Designing a minibinder against a Dyadobacter sigma-24 subunit

The binder covers a broad, mostly helical surface where aromatic and aliphatic side chains are interspersed with arginines. It belongs to the target, an ECF-subfamily sigma-24 subunit of RNA polymerase from Dyadobacter. All structures and binding effects here come from computation, and none from measurement.

Target sequence: MNRVDVRYREDELVMMLKANNRSAFEFLYDHYSAALYGVVLRIVREEECAADVLQDSFLKIWRNIGSYSAEKGTLFTWMLNIARNTAIDKLRVEAKIERNVVRLDLPGGIAHEVADGSNYALFEIDVKTWVGRLAPDRRMPIELVYLHGYTHEEAAKVLSIPLGTLKSRVRKGLQELRSVFSTPEIQLKIA

Starting binder, 63 residues in three helices: MSKEKIKMYIAFFRLFQLLYDISEGNIDELEESLEYLKEITGNEDFSEQSKIFVELKKEEQKR

Computed backbone of the complex, before any changes:
């Protein structure tokens, strides 16, 4: 397979981005979208909004890379700050007023990235199999929060349980999974 | 490429977040878990994305 992704030293990447190199921007997008999306989603709490904010963040990164310098921190830290601020600005502007905002789909489909959290197979790691071994009342809470990206509040509503109960079940599920990862037999199967 | 890879990377990050929370925020324990899974997957993208996730969590702990 011909790989178009090139590993860059950070200083080389910055130089290419400042020169408006499209391949450098595609590398940046491909490698950092998941990290920035996760940060944005924790702030805006809604997947479609997070996708929009992520798109706006990369546009800002592209527009402002000319003013970036290492004295402002690492490139990653600089991008994190842009994404966080864009997410906060989104919340400030959008007092959830049911506006039907027309969203433009860009090539690459960032706005559609968040729709599919349910098909979670990581090659030889089957996370659904691990989660499937949990006690029944912890299984769905863990699946909703970690496999489908629901907030605790959203998961509690879906399951029709109090938020405190949801949090307790998530905590217990994590404790059970921690015990599973500590078992030598399981670690040998994973390895 | 980009769309399917980004979906895969988002799935990686959800797994990384699960492992981080299983480790109760302990970066050393997270890195041990990631090393086991990196060897199992043999996936270069998994390895690279796990490093980005660790960098993110270290940055968040400094704030």
């Amino acid at each position: 397979m011909n790989r178009v992704d090139v590993r860059y030293r950070e200083d080389e990447l910055v130089m290419m981005l400042k020169a408006n190199n499209r391949s450098a921007f595609e590398f940046l997008y491909d490698h950092y979208s998941a990290a920035l999306y996760g940060v944005v989603l924790r702030i805006v709490r809604e997947e479609e909004c997070a996708a929009d904010v992520l798109q706006d963040s990369f546009l800002k990164i592209w527009r402002n890379i000319g003013s970036y310098s290492a004295e402002k921190g690492t490139l990653f830290t600089w991008m994190l700050n842009i994404a966080r601020n864009t997410a906060i600005d989104k919340l400030r502007v959008e007092a959830k007023i049911e506006r039907n905002v027309v969203r433009l789909d860009l090539p690459g489909g960032i706005a559609h990235e968040v729709a599919d959290g349910s098909n979670y197979a990581l090659f030889e790691i089957d996370v659904k199999t691990w989660v499937g071994r949990l006690a029944p009342d912890r299984r769905m809470p863990i699946e909703l929060v970690y496999l489908h990206g629901y907030t605790h509040e959203e998961a509690a509503k879906v399951l029709s349980i109090p938020l405190g109960t949801l949090k307790s079940r998530v905590r217990k599920g994590l404790q059970e999974l921690r015990s599973v990862f500590s078992t030598p037999e399981i670690q040998l199967k994973i390895a | 490429m980009s769309k399917e890879k980004i979906k895969m990377y988002i799935a990686f990050f959800r797994l990384f977040q699960l492992l981080y929370d299983i480790s109760e925020g302990n970066i050393d324990e997270l890195e041990e878990s990631l090393e086991y899974l990196k060897e199992i997957t043999g996936n270069e993208d998994f390895s690279e994305q796990s490093k980005i996730f660790v960098e993110l969590k270290k940055e968040e702990q400094k704030r």

Each mutant carries binder replacements made on the current lead, initially the starting design, and is compared with it.

Problem. Does p.Ile10Thr + p.Ile22Val + p.Asp45Glu weaken or strengthen the predicted association with the target?

Solution. It strengthens it greatly, and this mutant becomes the current lead. In helix 1, Ile10 lay against target Ala34 and Tyr37; Thr10 hydrogen-bonds to Tyr37 and touches Leu41 and Glu47, plausibly suiting a partly polar site. Val22 keeps isoleucine's contacts with target Leu177, Arg178 and Phe181 but loses a backbone hydrogen bond to Arg178. Position 45 in helix 3 has no lasting contact either way. The binder also shifts, moving its Met1 from target Asp30 to Tyr37, Ala51 and Leu54, so no single replacement can take the credit.

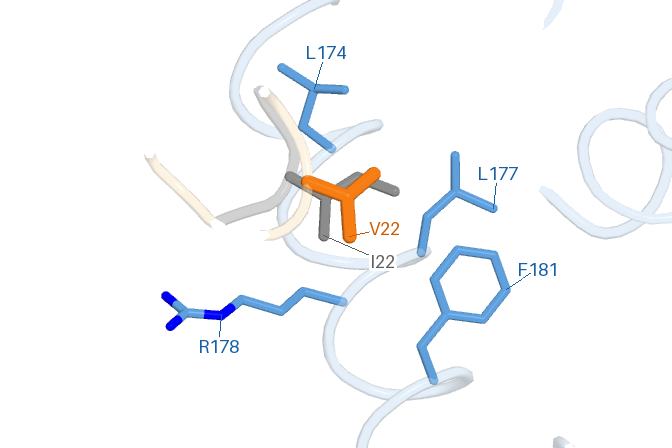
Position 22 (p.Ile22Val) beside target Leu174, Leu177, Arg178 and Phe181, with the old side chain gray, the new one orange and target residues blue. Only one of the repeated predictions is pictured each time, with dashes for its possible hydrogen bonds; some don't hold up in repeat predictions, and the text doesn't count them.

Problem. Does p.Phe12Pro leave predicted binding unchanged?

Solution. No, it goes down sharply. Phe12 in helix 1 rests against target Leu122 and Phe123, whereas Pro12 holds no contact and the binder sits differently. Proline removes an aromatic ring and cannot donate a backbone hydrogen bond, so both packing and helix probably suffer.

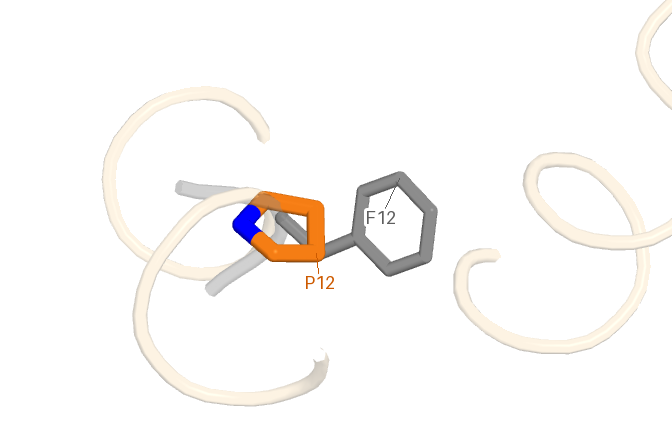
The p.Phe12Pro site, with the old binder laid onto the new pose and no target residue close enough to draw.

Problem. Is it true that p.Ala11Pro would leave binding unaffected?

Solution. No, predicted binding drops steeply. Ala11 only grazes target Leu122, yet the mutant cannot be placed reliably. With so little contact to lose, distortion of helix 1 is the likely cause.

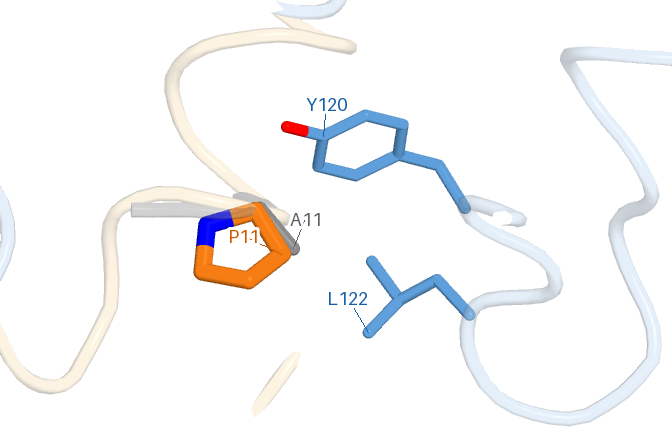
The p.Ala11Pro mutant laid onto the earlier pose, near target Tyr120 and Leu122.

Problem. Could you say whether p.Arg14Gln + p.Leu19Glu + p.Ser33Thr is favourable for binding?

Solution. It is predicted to be highly unfavourable. In the current lead, Arg14 hydrogen-bonds to target Tyr120 and the Leu147 backbone and lies along Tyr146 and His148. Leu19 touches target Phe181, while Ser33 in helix 2 has no persistent partner. The mutant has no dependable pose. Shortening the arginine or putting charge beside an aromatic ring could each be responsible.

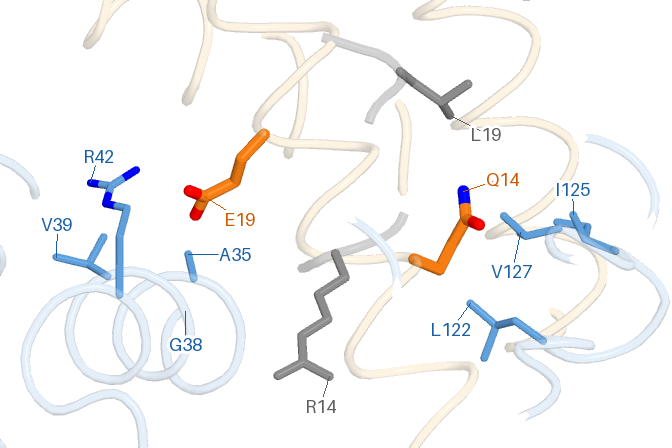
The p.Arg14Gln and p.Leu19Glu replacements laid onto the earlier pose, with target Ala35, Gly38, Val39, Arg42, Leu122, Ile125 and Val127.

Problem. Does p.Glu55Gln strengthen or weaken the modelled complex?

Solution. It weakens it greatly. Both side chains at this helix 3 position touch target Phe76. Elsewhere, binder Thr10 loses Leu41 and Glu47, Phe12 loses Leu122, and Ala11 gains Phe123. Glutamine keeps the size and removes the charge, but the local contacts do not explain so large an effect.

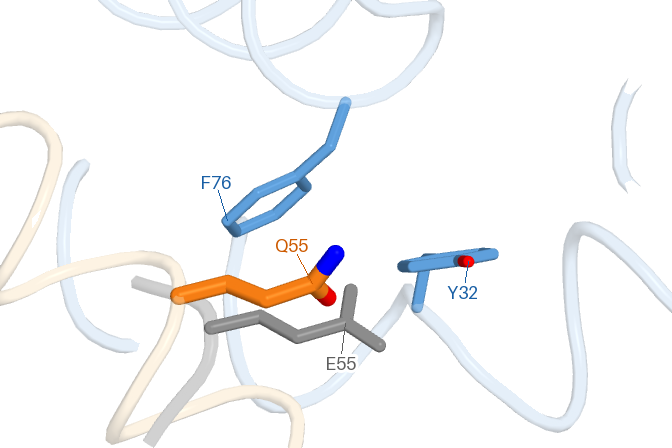
The p.Glu55Gln replacement beside target Tyr32 and Phe76.

Problem. Does p.Leu19Phe + p.Asp21Asn weaken or strengthen the predicted association?

Solution. It weakens it severely, leaving no trustworthy pose. In helix 1, Leu19 meets target Phe181, and Asp21 hydrogen-bonds to Tyr146 and touches Leu174. A larger ring might crowd the first site, and a neutral amide might accept the tyrosine's hydrogen bond less well; the effects cannot be separated.

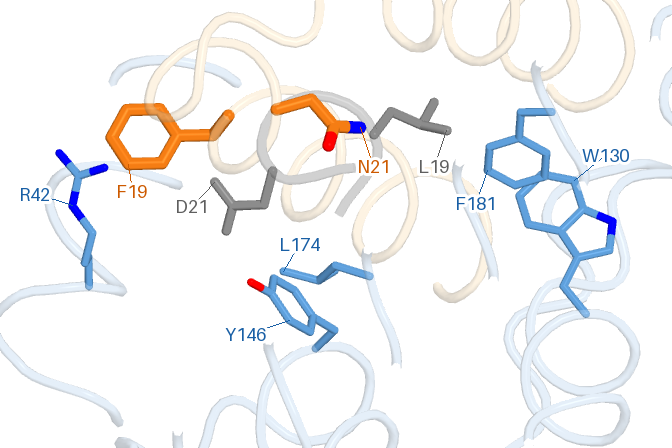
The p.Leu19Phe + p.Asp21Asn mutant laid onto the earlier pose, with target Arg42, Trp130, Tyr146, Leu174 and Phe181.

Problem. Does p.Tyr36Asn leave predicted binding unchanged?

Solution. No, it goes up, and this mutant becomes the current lead. Tyr36 in helix 2 touched target Gln187 and Leu188 and hydrogen-bonded to their backbone. Asn36 makes no lasting contact, while binder Leu18 gains Leu177. Removing the ring may let the binder settle better, although the contacts offer no clear explanation.

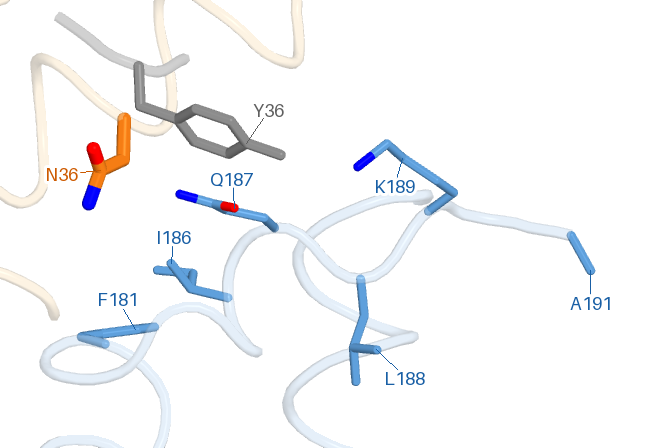
The p.Tyr36Asn replacement with target Phe181, Ile186, Gln187, Leu188, Lys189 and Ala191.

Problem. Is it true that p.Thr41Ser + p.Glu44Lys would leave binding unaffected?

Solution. No, predicted binding rises, and both replacements join the current lead. In helix 2, Thr41 touched target Phe123, whereas the smaller Ser41 meets Ile125. Neither glutamate nor lysine at position 44 in helix 3 holds a target contact, and binder Leu18 loses Leu177 again. A better fit at 41 is plausible, but the charge reversal could also contribute.

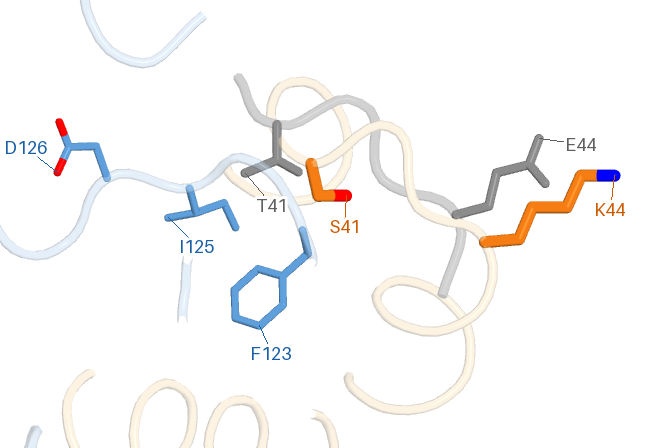
The p.Thr41Ser and p.Glu44Lys replacements, with target Phe123, Ile125 and Asp126.

Problem. Is p.Lys7Phe + p.Leu18Phe a favourable change for binding?

Solution. No, it is computed to be very unfavourable. In helix 1, Lys7 only brushes target Leu122, and Phe7 meets Asn119. Leu18 touches Tyr146, while Phe18 also reaches a hydrophobic cluster including Val127, Trp130, Leu174, Leu177 and Phe181. However, binder Arg14 loses Tyr146 and His148, and Met1 loses Leu54. The added bulk may displace neighbours, so filling a pocket need not help.

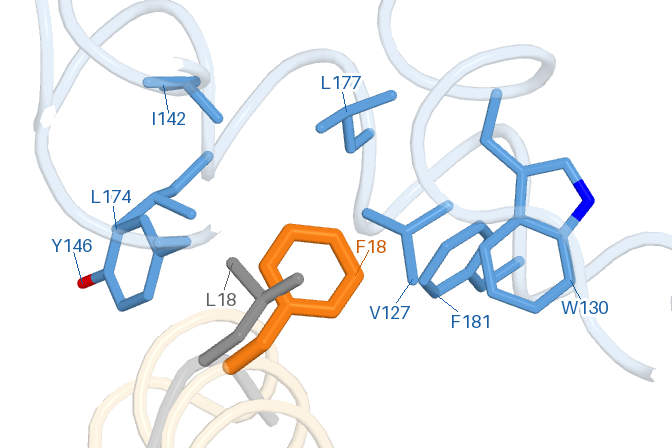
The p.Leu18Phe replacement among target Val127, Trp130, Ile142, Tyr146, Leu174, Leu177 and Phe181.

Problem. Does p.Glu59His strengthen or weaken the modelled complex?

Solution. It weakens it. Histidine in helix 3 keeps the contacts with target Thr77 and Leu80 but loses glutamate's salt bridge to Arg84. That lost charge pairing probably explains the decline, which a new contact between binder Arg14 and Leu147 does not offset.

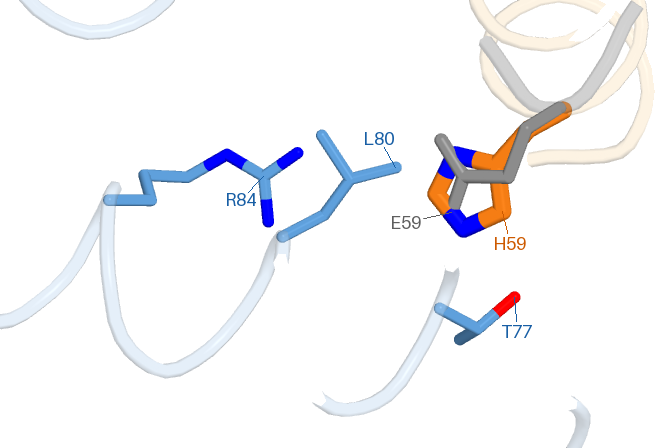
The p.Glu59His replacement beside target Thr77, Leu80 and Arg84.

Problem. Does p.Lys3Arg + p.Asp21Lys weaken or strengthen the predicted association?

Solution. It weakens it greatly. Either residue at position 3 only skims target Glu48. Lys21 still touches Tyr146 but loses aspartate's hydrogen bond to it and the Leu174 contact. Binder Leu15, Leu18 and Ile40 gain hydrophobic contacts without rescuing the mutant. Lysine cannot accept a hydrogen bond, making position 21 the likelier cause, consistent with the earlier mutant containing Asn21.

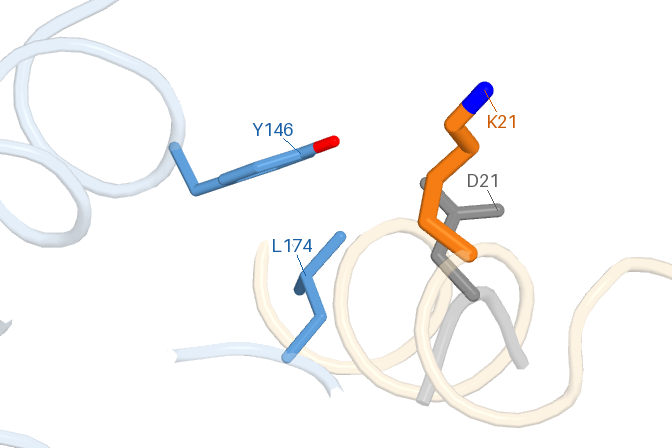
The p.Asp21Lys replacement beside target Tyr146 and Leu174.

Problem. Does p.Leu37Tyr + p.Ser41Thr leave predicted binding unchanged?

Solution. No, it falls a long way. Leu37 in helix 2 sits against target Ile125 and Trp130. Tyr37 keeps Trp130, reaches Phe123 and hydrogen-bonds to Asp126, but loses Ile125, as does the restored Thr41. Losing cover over this hydrophobic target residue may outweigh the new hydrogen bond.

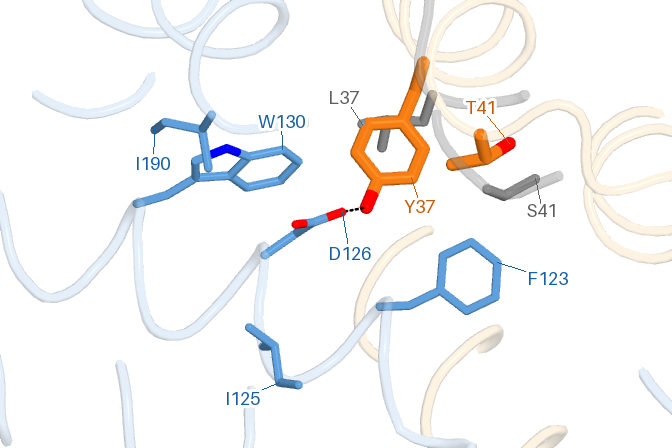
The p.Leu37Tyr and p.Ser41Thr replacements with target Phe123, Ile125, Asp126, Trp130 and Ile190.

Problem. Is it true that p.Glu55Ala would leave binding unaffected?

Solution. No, predicted binding drops, though not drastically. Alanine still touches target Phe76, while binder Glu48 gains a hydrogen bond to His31 and Arg14 gains Leu147. Since glutamine also fared badly, the negative charge at 55 may matter, but no salt bridge with the target accounts for it.

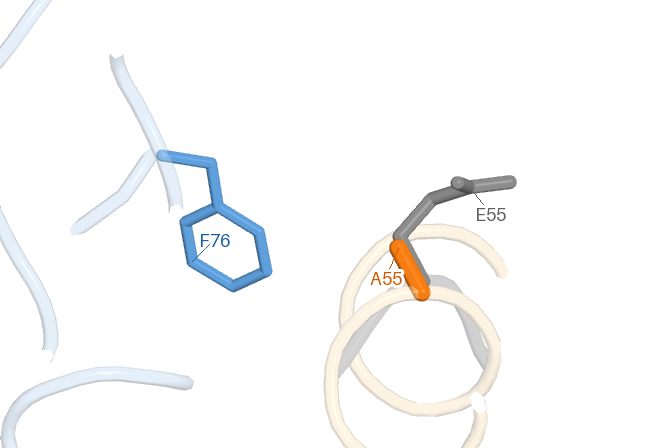
The p.Glu55Ala replacement beside target Phe76.

Problem. Could you say whether p.Arg14Lys + p.Phe46His + p.Lys57Arg is favourable for binding?

Solution. It is predicted to be strongly unfavourable, with no reliable placement. Arg14 contacts target Tyr146, His148 and the Leu147 backbone. In helix 3, Phe46 covers Phe123 and Ile125, and Lys57 lies near the like-charged Arg42. Lysine lacks arginine's flat hydrogen-bonding group, histidine is more polar than phenylalanine, and Arg57 stays positive. Either of the first two could explain the loss.

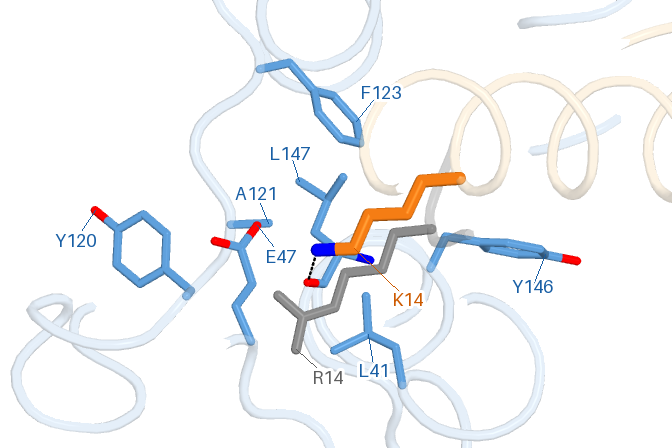
The p.Arg14Lys replacement with target Leu41, Glu47, Tyr120, Ala121, Phe123, Tyr146 and Leu147.

Problem. Does p.Leu15His + p.Ile52Gln + p.Leu56Asn strengthen or weaken the modelled complex?

Solution. It weakens it greatly. Position 15 in helix 1 trades target Phe123 and Trp130 for Glu124 and Val127. In helix 3, Ile52 touched His31, Tyr32, Ala35 and Phe76, and Leu56 touched Val39, Phe76 and Leu80; neither amide holds any contact. The binder shifts and its Met1 loses its partners. Polar side chains appear poorly suited to these largely hydrophobic patches, although individual costs are unknown.

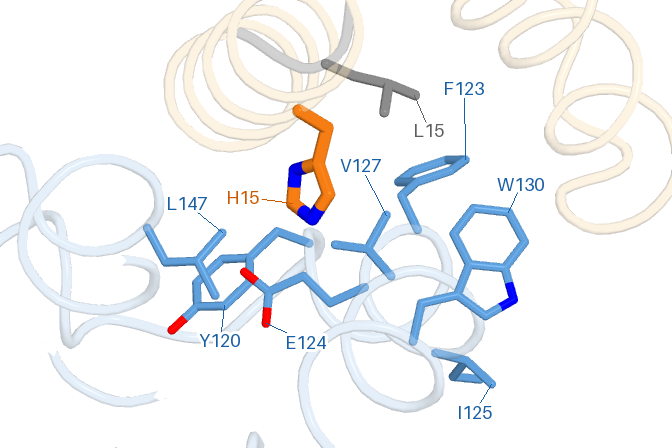
The p.Leu15His replacement with target Tyr120, Phe123, Glu124, Ile125, Val127, Trp130 and Leu147.

Problem. Does p.Tyr9Ser + p.Ala11Gly + p.Leu18Met weaken or strengthen the predicted association?

Solution. It weakens it severely, and the mutant's position is uncertain. In the current lead, Tyr9 lies over target Ser33, Ala34 and Tyr37, Ala11 meets Tyr120 and Phe123, and Leu18 meets Tyr146. Serine removes a broad ring, methionine adds flexibility, and glycine, like proline at 11, may destabilise helix 1. Any could contribute.

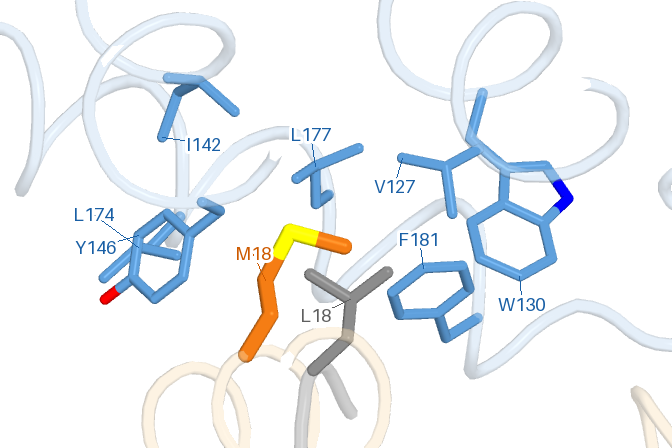
The p.Leu18Met replacement among target Val127, Trp130, Ile142, Tyr146, Leu174, Leu177 and Phe181.

The best design overall carries p.Ile10Thr + p.Ile22Val + p.Tyr36Asn + p.Thr41Ser + p.Glu44Lys + p.Asp45Glu. It is predicted to bind far better than the start, with a confidently modelled interface.

Its sequence: MSKEKIKMYTAFFRLFQLLYDVSEGNIDELEESLENLKEISGNKEFSEQSKIFVELKKEEQKR

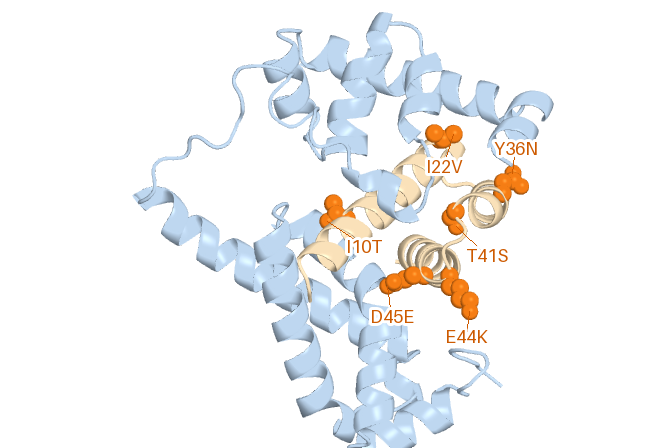
The whole final complex, with the target pale blue, the binder pale orange and side chains that differ from the start as orange spheres.

The predictions favour an unbroken helix 1 with aromatic residues at binder positions 9 and 12, alanine at 11 and aliphatic residues at 15, 18, 19 and 22. They favour Thr10 hydrogen-bonding to target Tyr37, and Arg14 and Asp21 around target Tyr146. Binder Leu37, a small Ser41 and Phe46 cover target Ile125, while Asn36 is preferred to tyrosine. In helix 3, hydrophobic Ile52 and Leu56 meet the patch around target Phe76, glutamate is preferred at 55, and Glu59 pairs with target Arg84. Binder Glu24, Glu29 and Glu60 also pair with target arginines, though they were never varied.

Many of these preferences rest on combined replacements; those at 11, 12, 36, 55 and 59 were tested alone. The predictions argue against proline in helix 1 and removing the acids at 55 and 59 and, less certainly, against replacing Arg14 or Asp21, putting polar residues on hydrophobic patches, or adding bulky rings at 18, 19 or 37.